Engineer: The target is the bacterial transcription elongation factor GreA.

Target sequence: MGHMSEEKEYLSKEKFEELTKELDYLKSVRRKEIAEQLEFAKGLGDLSENAEYHEARQNQAETEERIAKLEQMIKNVVITEKHKGGSVGIGSTVVIVKGGEKSERHYQIVGSEETNTKESKISNKSPLGEAIMGKKKGDKISYETPAGAVEAKIVNVE

Starting minibinder sequence: SNLEDEIRDVIDEIRRVLNAIDKFIQYMRRRQREARRRRGRPSPYEEYYEEQFYRFDIKLFANLIRILIDLIIELIELIRAARR

Predicted complex (target, then binder):
């Protein structure tokens, strides 16, 4: 059964606007480009191998899948704001120190579509994000990585 | 006779491929002018989708060139067979 309302997508205002622009671009530009590719491949007739037409159909499917995902996300969006209560929430910036290390790692907790490892933005649904949600400064956590379980301590929450 | 018919058929197919290549080049040039020149700096998602689109176009063009080359080789072989 699960919670149907738990399919909410948590996005910053900036990310919501970016995804809305991407959706418009896919519907107004990309969809037309793919339709032209399909028509061109179809017009080649026996000069075209099934591979070219198949690739254009795959591109169409991928684009329509992304459009559907974005429409669902926008329908279910919750605009995130920074938490004030001292516990980790979506929008929080968290500083952790992994066990055995002295260097601090800074992460911002975001919705799944806002993730950006280059900007240290992690999903609230990732192993690390799930482990720190609801935690406070000083709490110890453990989360899974491809290299195994990692222990860390929360040294700050903003 | 049969060789002459086969040569004619291959020449006709070469003409079809050359026409398809010409149409593809005109299509590709038009697409590029309409999409790229109007924008200063595209967003990351626009760059992603345009690159995928461009790679597909390049693959299709390369396949048409391969078909053309294969037809030219076939034509040469048929002409050599017709001479002796």
């Amino acid at each position: 059964m699960g919670h149907m309302s738990e399919e909410k997508e948590y996005l910053s205002k900036e990310k919501f606007e970016e995804l809305t622009k991407e959706l418009d671009y896919l519907k107004s530009v990309r969809r037309k480009e793919i339709a032209e590719q399909l028509e061109f491949a179809k017009g080649l007739g026996d000069l075209s191998e099934n591979a070219e037409y198949h690739e254009a159909r795959q591109n169409q499917a991928e684009t329509e899948e992304r459009i559907a995902k974005l429409e669902q996300m926008i329908k279910n969006v919750v605009i995130t704001e920074k938490h004030k209560g001292g516990s980790v929430g979506i929008g929080s910036t968290v500083v952790i120190v992994k066990g055995g290390e002295k260097s601090e790692r800074h992460y911002q907790i975001v919705g799944s579509e806002e993730t950006n490892t280059k900007e240290s933005k992690i999903s609230n649904k990732s192993p690390l994000g799930e482990a720190i949600m609801g935690k406070k400064k000083g709490d110890k956590i453990s989360y899974e990585t491809p290299a195994g379980a990692v222990e860390a301590k929360i040294v700050n929450v903003e | 006779s049969n060789l002459e018919d086969e040569i004619r058929d291959v020449i006709d197919e070469i003409r079809r491929v050359l026409n398809a290549i010409d149409k593809f080049i005109q299509y590709m040039r038009r697409r590029q002018r309409e999409a790229r020149r109007r924008r200063g700096r595209p967003s990351p998602y626009e760059e992603y989708y345009e690159e995928q689109f461009y790679r597909f176009d390049i693959k299709l063009f390369a396949n048409l060139i391969r078909i053309l080359i294969d037809l030219i080789i076939e034509l040469i072989e048929l002409i050599r067979a017709a001479r002796r």

Analyst: All structures and effects discussed here are predictions from a structural model, plausible but not confirmed by measurement.

Engineer: What does K23->R do in the binder's first helix?

Analyst: Predicted binding is unchanged. Lysine only grazes target F40, and arginine grazes target F40 and G43, keeping the same charge without forming a firm contact. The starting design remains the running best.

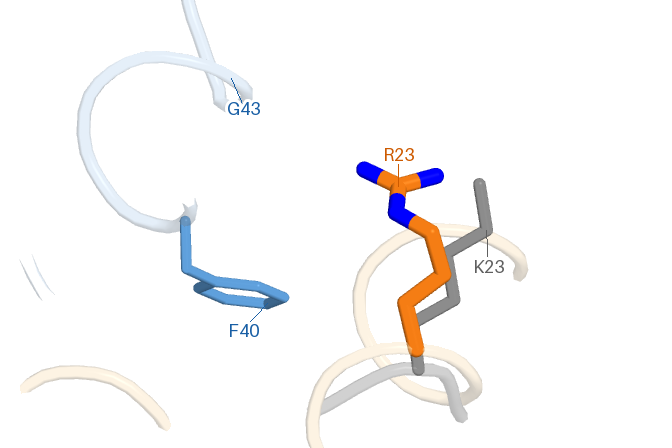
Binder substitution K23->R beside target F40 and G43, with the old side chain gray, the new one orange and target residues blue. The close-ups each come from a single predicted structure, whose polar contacts are dashed; the text follows the consensus of the predictions, so the two can differ.

Engineer: And Y45->A, in the second helix?

Analyst: That design is expected to bind about as well. The tyrosine hydrogen-bonds to the backbone of target K21 and rests against K21, E22 and Y25, whereas alanine reaches only E22. Binder R16 also loses contact with target L47. The contacts don't explain why these losses are tolerated.

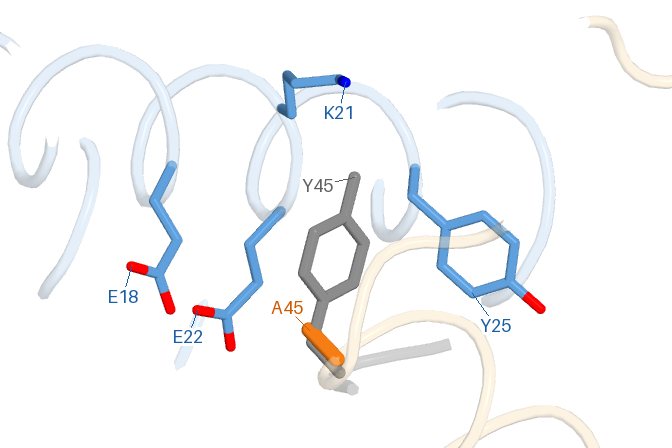
Binder substitution Y45->A with target E18, K21, E22 and Y25.

Engineer: How does R16->Q/F56->L/I67->V compare?

Analyst: It comes out level in predicted binding. Glutamine gives up the arginine's salt bridge to target D46 and its contact with L47, while valine at 67 settles against that same leucine. Leucine at 56 covers target Q37, E52, E55 and A56, as phenylalanine does. Losses and gains may offset each other.

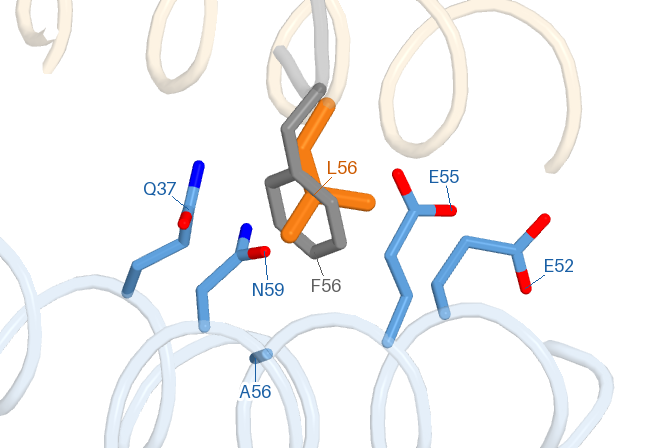
Binder substitution F56->L among target Q37, E52, E55, A56 and N59.

Engineer: What about R39->G, in the binder's loop?

Analyst: The modelled interface is no better or worse. Neither arginine nor glycine holds a lasting contact with GreA, which probably explains why removing the side chain matters little.

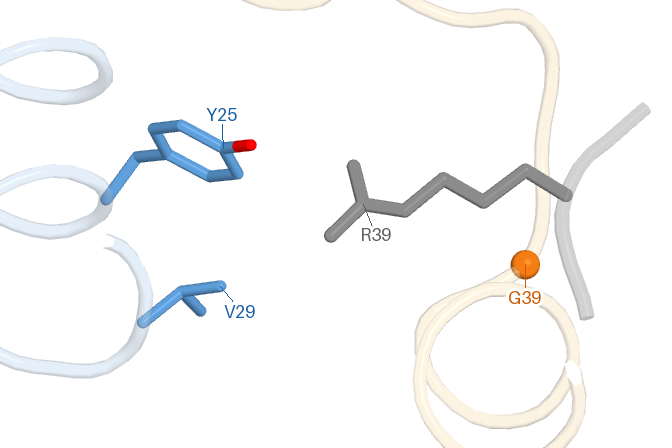
Binder substitution R39->G, shown with target Y25 and V29.

Engineer: What happens with Y27->N/R39->N/E46->I?

Analyst: Predicted binding stays about the same. The binder's Y27 lies against target E36, a contact the shorter asparagine loses. Position 39 remains free of the target, and isoleucine at 46 leans on target Y25 just as glutamate does, suggesting that this contact needs no charge.

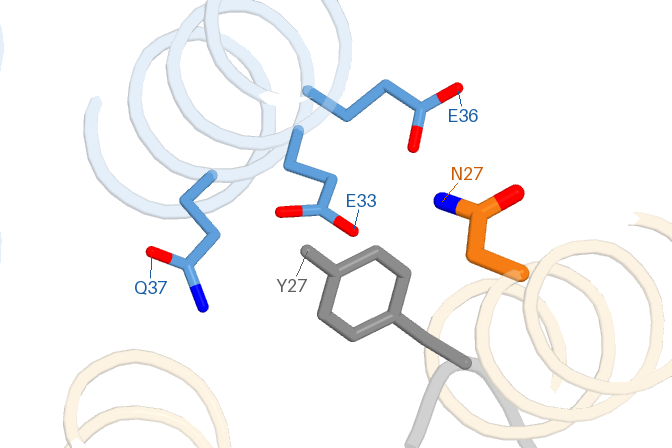
Binder substitution Y27->N near target E33, E36 and Q37.

Engineer: And D9->E/F24->L/Y45->V?

Analyst: This is expected to be an equally good binder. Position 9 stays out of the interface, and leucine at 24 preserves the hydrophobic contact with target F40. Valine at 45 touches only target E22, losing the hydrogen bond to the K21 backbone. The salt bridge from binder R16 to target D46 also disappears, with no evident net cost.

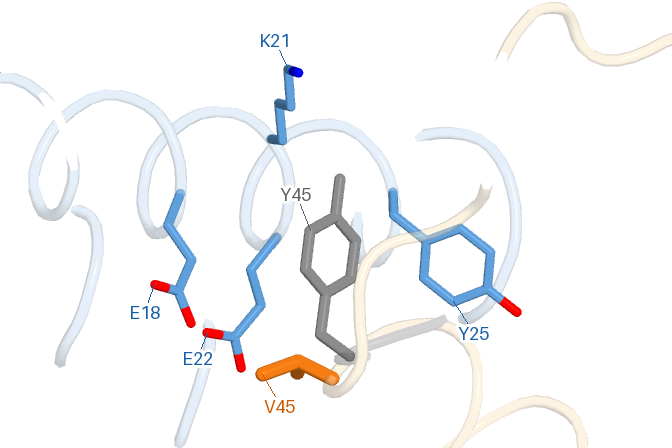
Binder substitution Y45->V with target E18, K21, E22 and Y25.

Engineer: What is the effect of E50->A?

Analyst: There is no appreciable change in predicted binding. This second-helix glutamate merely brushes target Y25, so there seems little to lose when alanine falls out of reach.

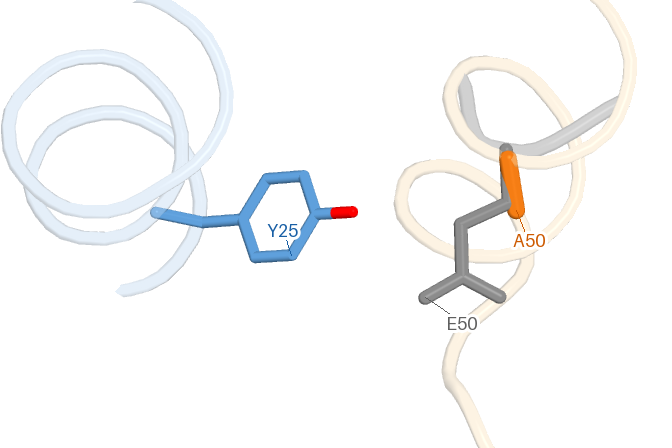
Binder substitution E50->A beside target Y25.

Engineer: How does F24->V fare?

Analyst: It is predicted to bind about as tightly as the running best. Valine still meets target F40. Binder K23 gains contact with that ring, and binder Y27 and Y48 hydrogen-bond to target E36 and E62, respectively, while binder Y49 stops resting against target E22. With leucine also tolerated, position 24 apparently needs no aromatic ring.

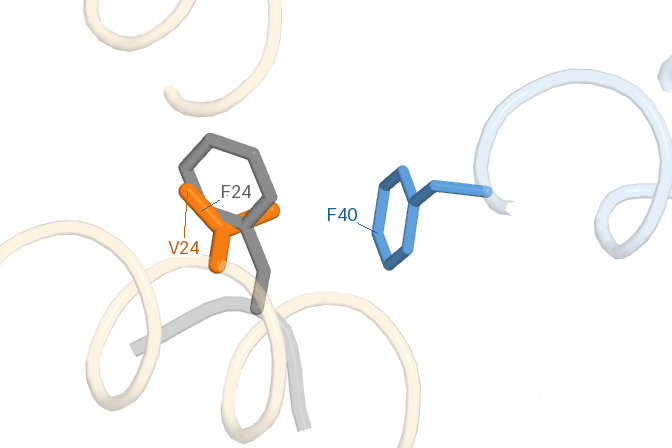
Binder substitution F24->V next to target F40.

Engineer: What does R39->M give?

Analyst: Predicted binding is unchanged. Methionine finds no stable partner on GreA, just like arginine, glycine and asparagine at this loop position. The running best is still the starting design.

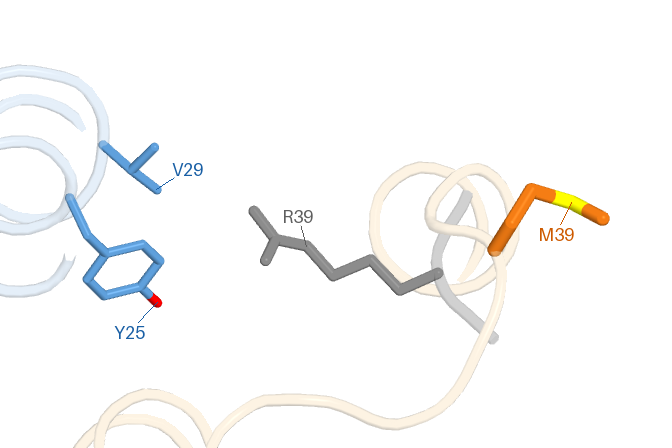
Binder substitution R39->M, shown with target Y25 and V29.

Engineer: What about A20->L, in the first helix?

Analyst: This design is predicted to bind more tightly. Alanine only skims target F40, L44 and L47, whereas leucine sits against target G43. Glycine has no side chain, so it leaves room on the helix surface that leucine plausibly fills. Nearby, binder R16 gains a hydrogen bond to the G43 backbone, binder K23 contacts target F40, and binder Y27 hydrogen-bonds to target Q37. A20->L is carried forward in the running best.

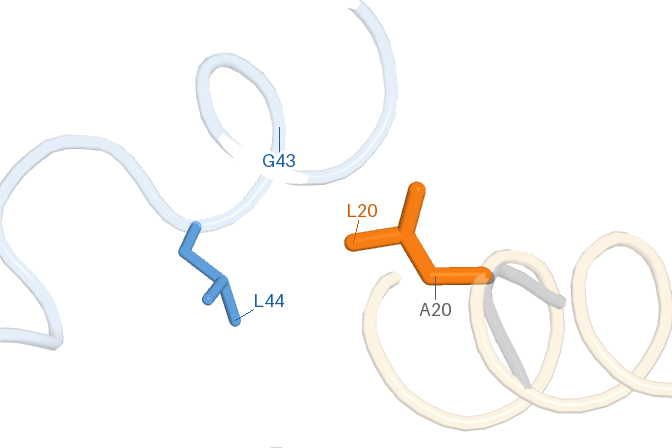
Binder substitution A20->L by target G43 and L44, with the old binder overlaid on the new pose.

Engineer: On that background, what does E13->A/K23->A/Q52->Y do?

Analyst: The modelled interface holds level, so these substitutions are not kept. Position 13 still grazes target L47, and alanine at 23 maintains contact with target F40. Binder Q52 hydrogen-bonds to target R30 and N59; tyrosine keeps the N59 bond and adds packing there, but loses R30. Binder R16 also loses its bond to target G43.

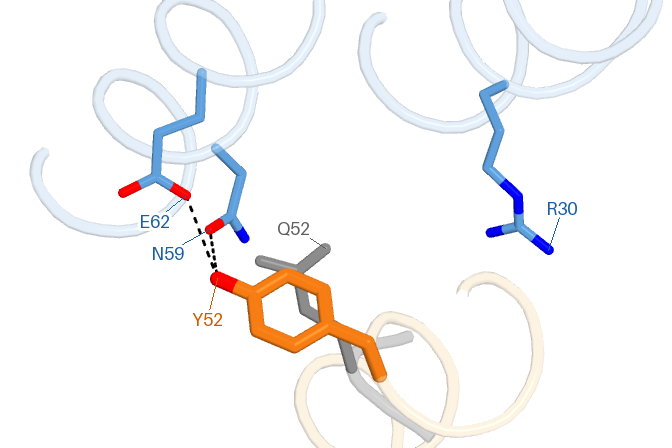
Binder substitution Q52->Y among target R30, N59 and E62.

Engineer: And F53->S, in the second helix?

Analyst: Predicted binding is greatly improved, making this the running best. Phenylalanine presses against target R30, E33, I34 and Q37, a mostly charged or polar patch, while serine hydrogen-bonds to Q37. A small hydroxyl-bearing side chain probably suits these groups better than a bulky ring that covers them without satisfying their hydrogen bonds. Binder E34 also no longer sits close to target E33, which may ease repulsion, although binder Q52 loses its bond to target N59.

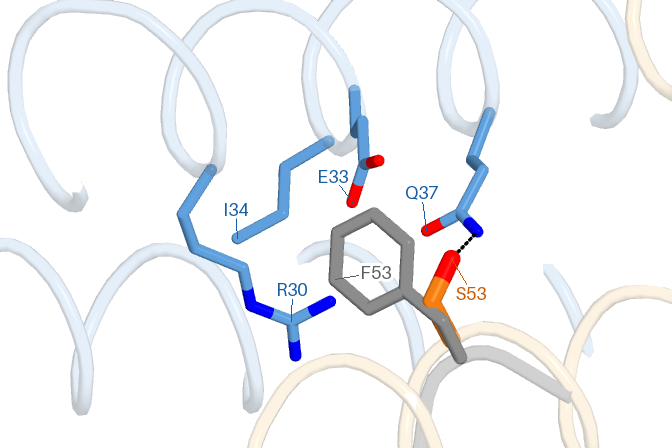
Binder substitution F53->S facing target R30, E33, I34 and Q37.

Engineer: How does V10->T/D57->N/N63->T compare?

Analyst: It is expected to be a stronger binder, and all three substitutions join the running best. Position 10 remains outside the interface. Asparagine at 57 keeps the hydrogen bond to target Q37, and threonine at 63 keeps both the hydrogen bond and the packing with target E52, so the contacts don't explain the gain. Removing a negative charge near an acidic surface might help, but no substitution can be credited individually.

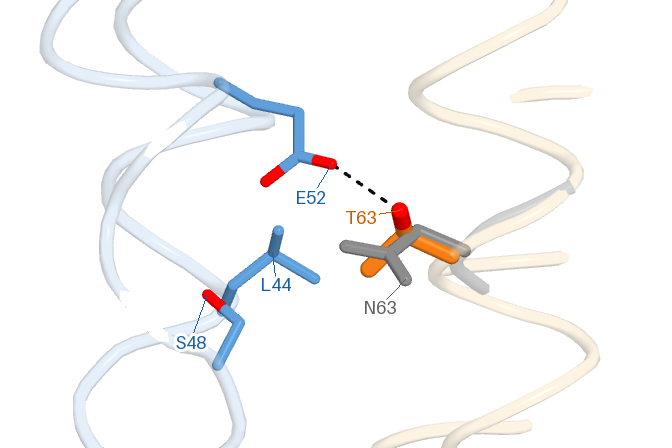
Binder substitution N63->T near target L44, S48 and E52.

Engineer: What happens with E51->G?

Analyst: Predicted binding is much the same, and the running best stands. Neither residue engages GreA from this second-helix position, though binder Y49 loses its packing against target E22. Glycine generally destabilizes helices, but no clear penalty appears here.

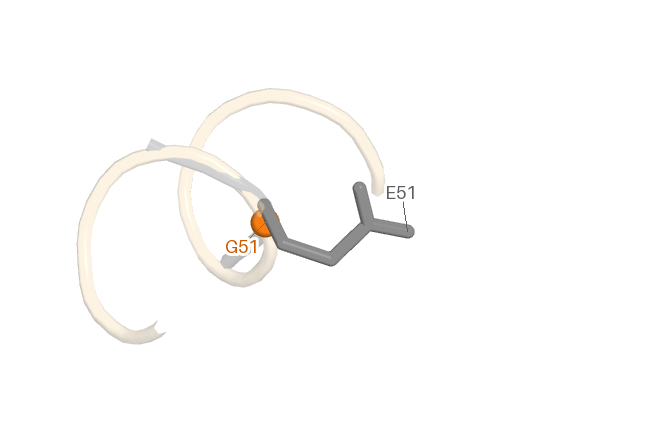
Binder substitution E51->G, with no target residue near enough to draw.

Engineer: What does Y45->A do in the current running best?

Analyst: The design is predicted to bind neither more tightly nor more weakly, so tyrosine stays. Alanine again gives up target K21 and Y25 while retaining E22. This time binder E50 rests against target Y25 and hydrogen-bonds to it, and binder R16 forms a salt bridge with target D46, which may compensate.

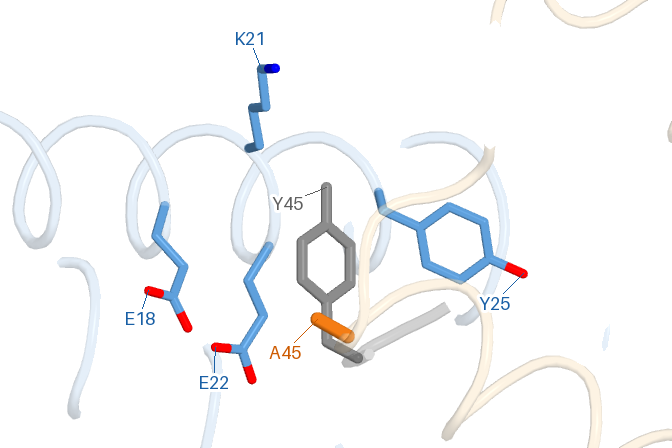
Binder substitution Y45->A alongside target E18, K21, E22 and Y25.

Engineer: Which design is best overall?

Analyst: The one carrying V10->T/A20->L/F53->S/D57->N/N63->T. It is predicted to bind far more tightly than the start, and its interface is modelled with confidence.

Final sequence: SNLEDEIRDTIDEIRRVLNLIDKFIQYMRRRQREARRRRGRPSPYEEYYEEQSYRFNIKLFATLIRILIDLIIELIELIRAARR

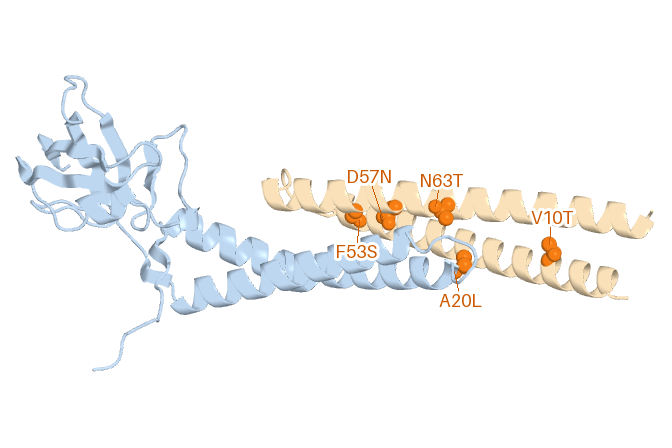
The whole final complex, with GreA pale blue, the binder pale orange and side chains that differ from the start as orange spheres.

Engineer: So what does GreA want from a binder?

Analyst: The predictions favor hydrophobic side chains over the target's F40, G43, L44 and L47, supplied by binder L20, F24, L60, L64 and I67. Leucine is preferred to alanine at 20, opposite the glycine, while 24 accepts smaller hydrophobic residues.

Around target E33 and Q37, they favor compact polar groups: serine at binder 53 hydrogen-bonds to both in the final design, and asparagine at 57 to Q37. Binder T63 bonds to target E52, with binder F56 packed alongside. Positive residues complement the acidic surface, as binder R30, R31 and K59 pair with target E36, E33 and E55, respectively, though those binder positions go untested.

Binder Y45, E46 and Y49 cover the region around target Y25, yet the ring at 45 appears dispensable, and the substitutions at 39, 50 and 51 offer no predicted gain. The main thing to avoid is phenylalanine at 53, and by inference similar hydrophobic bulk against that polar patch, where the predictions much prefer a small side chain that can hydrogen-bond.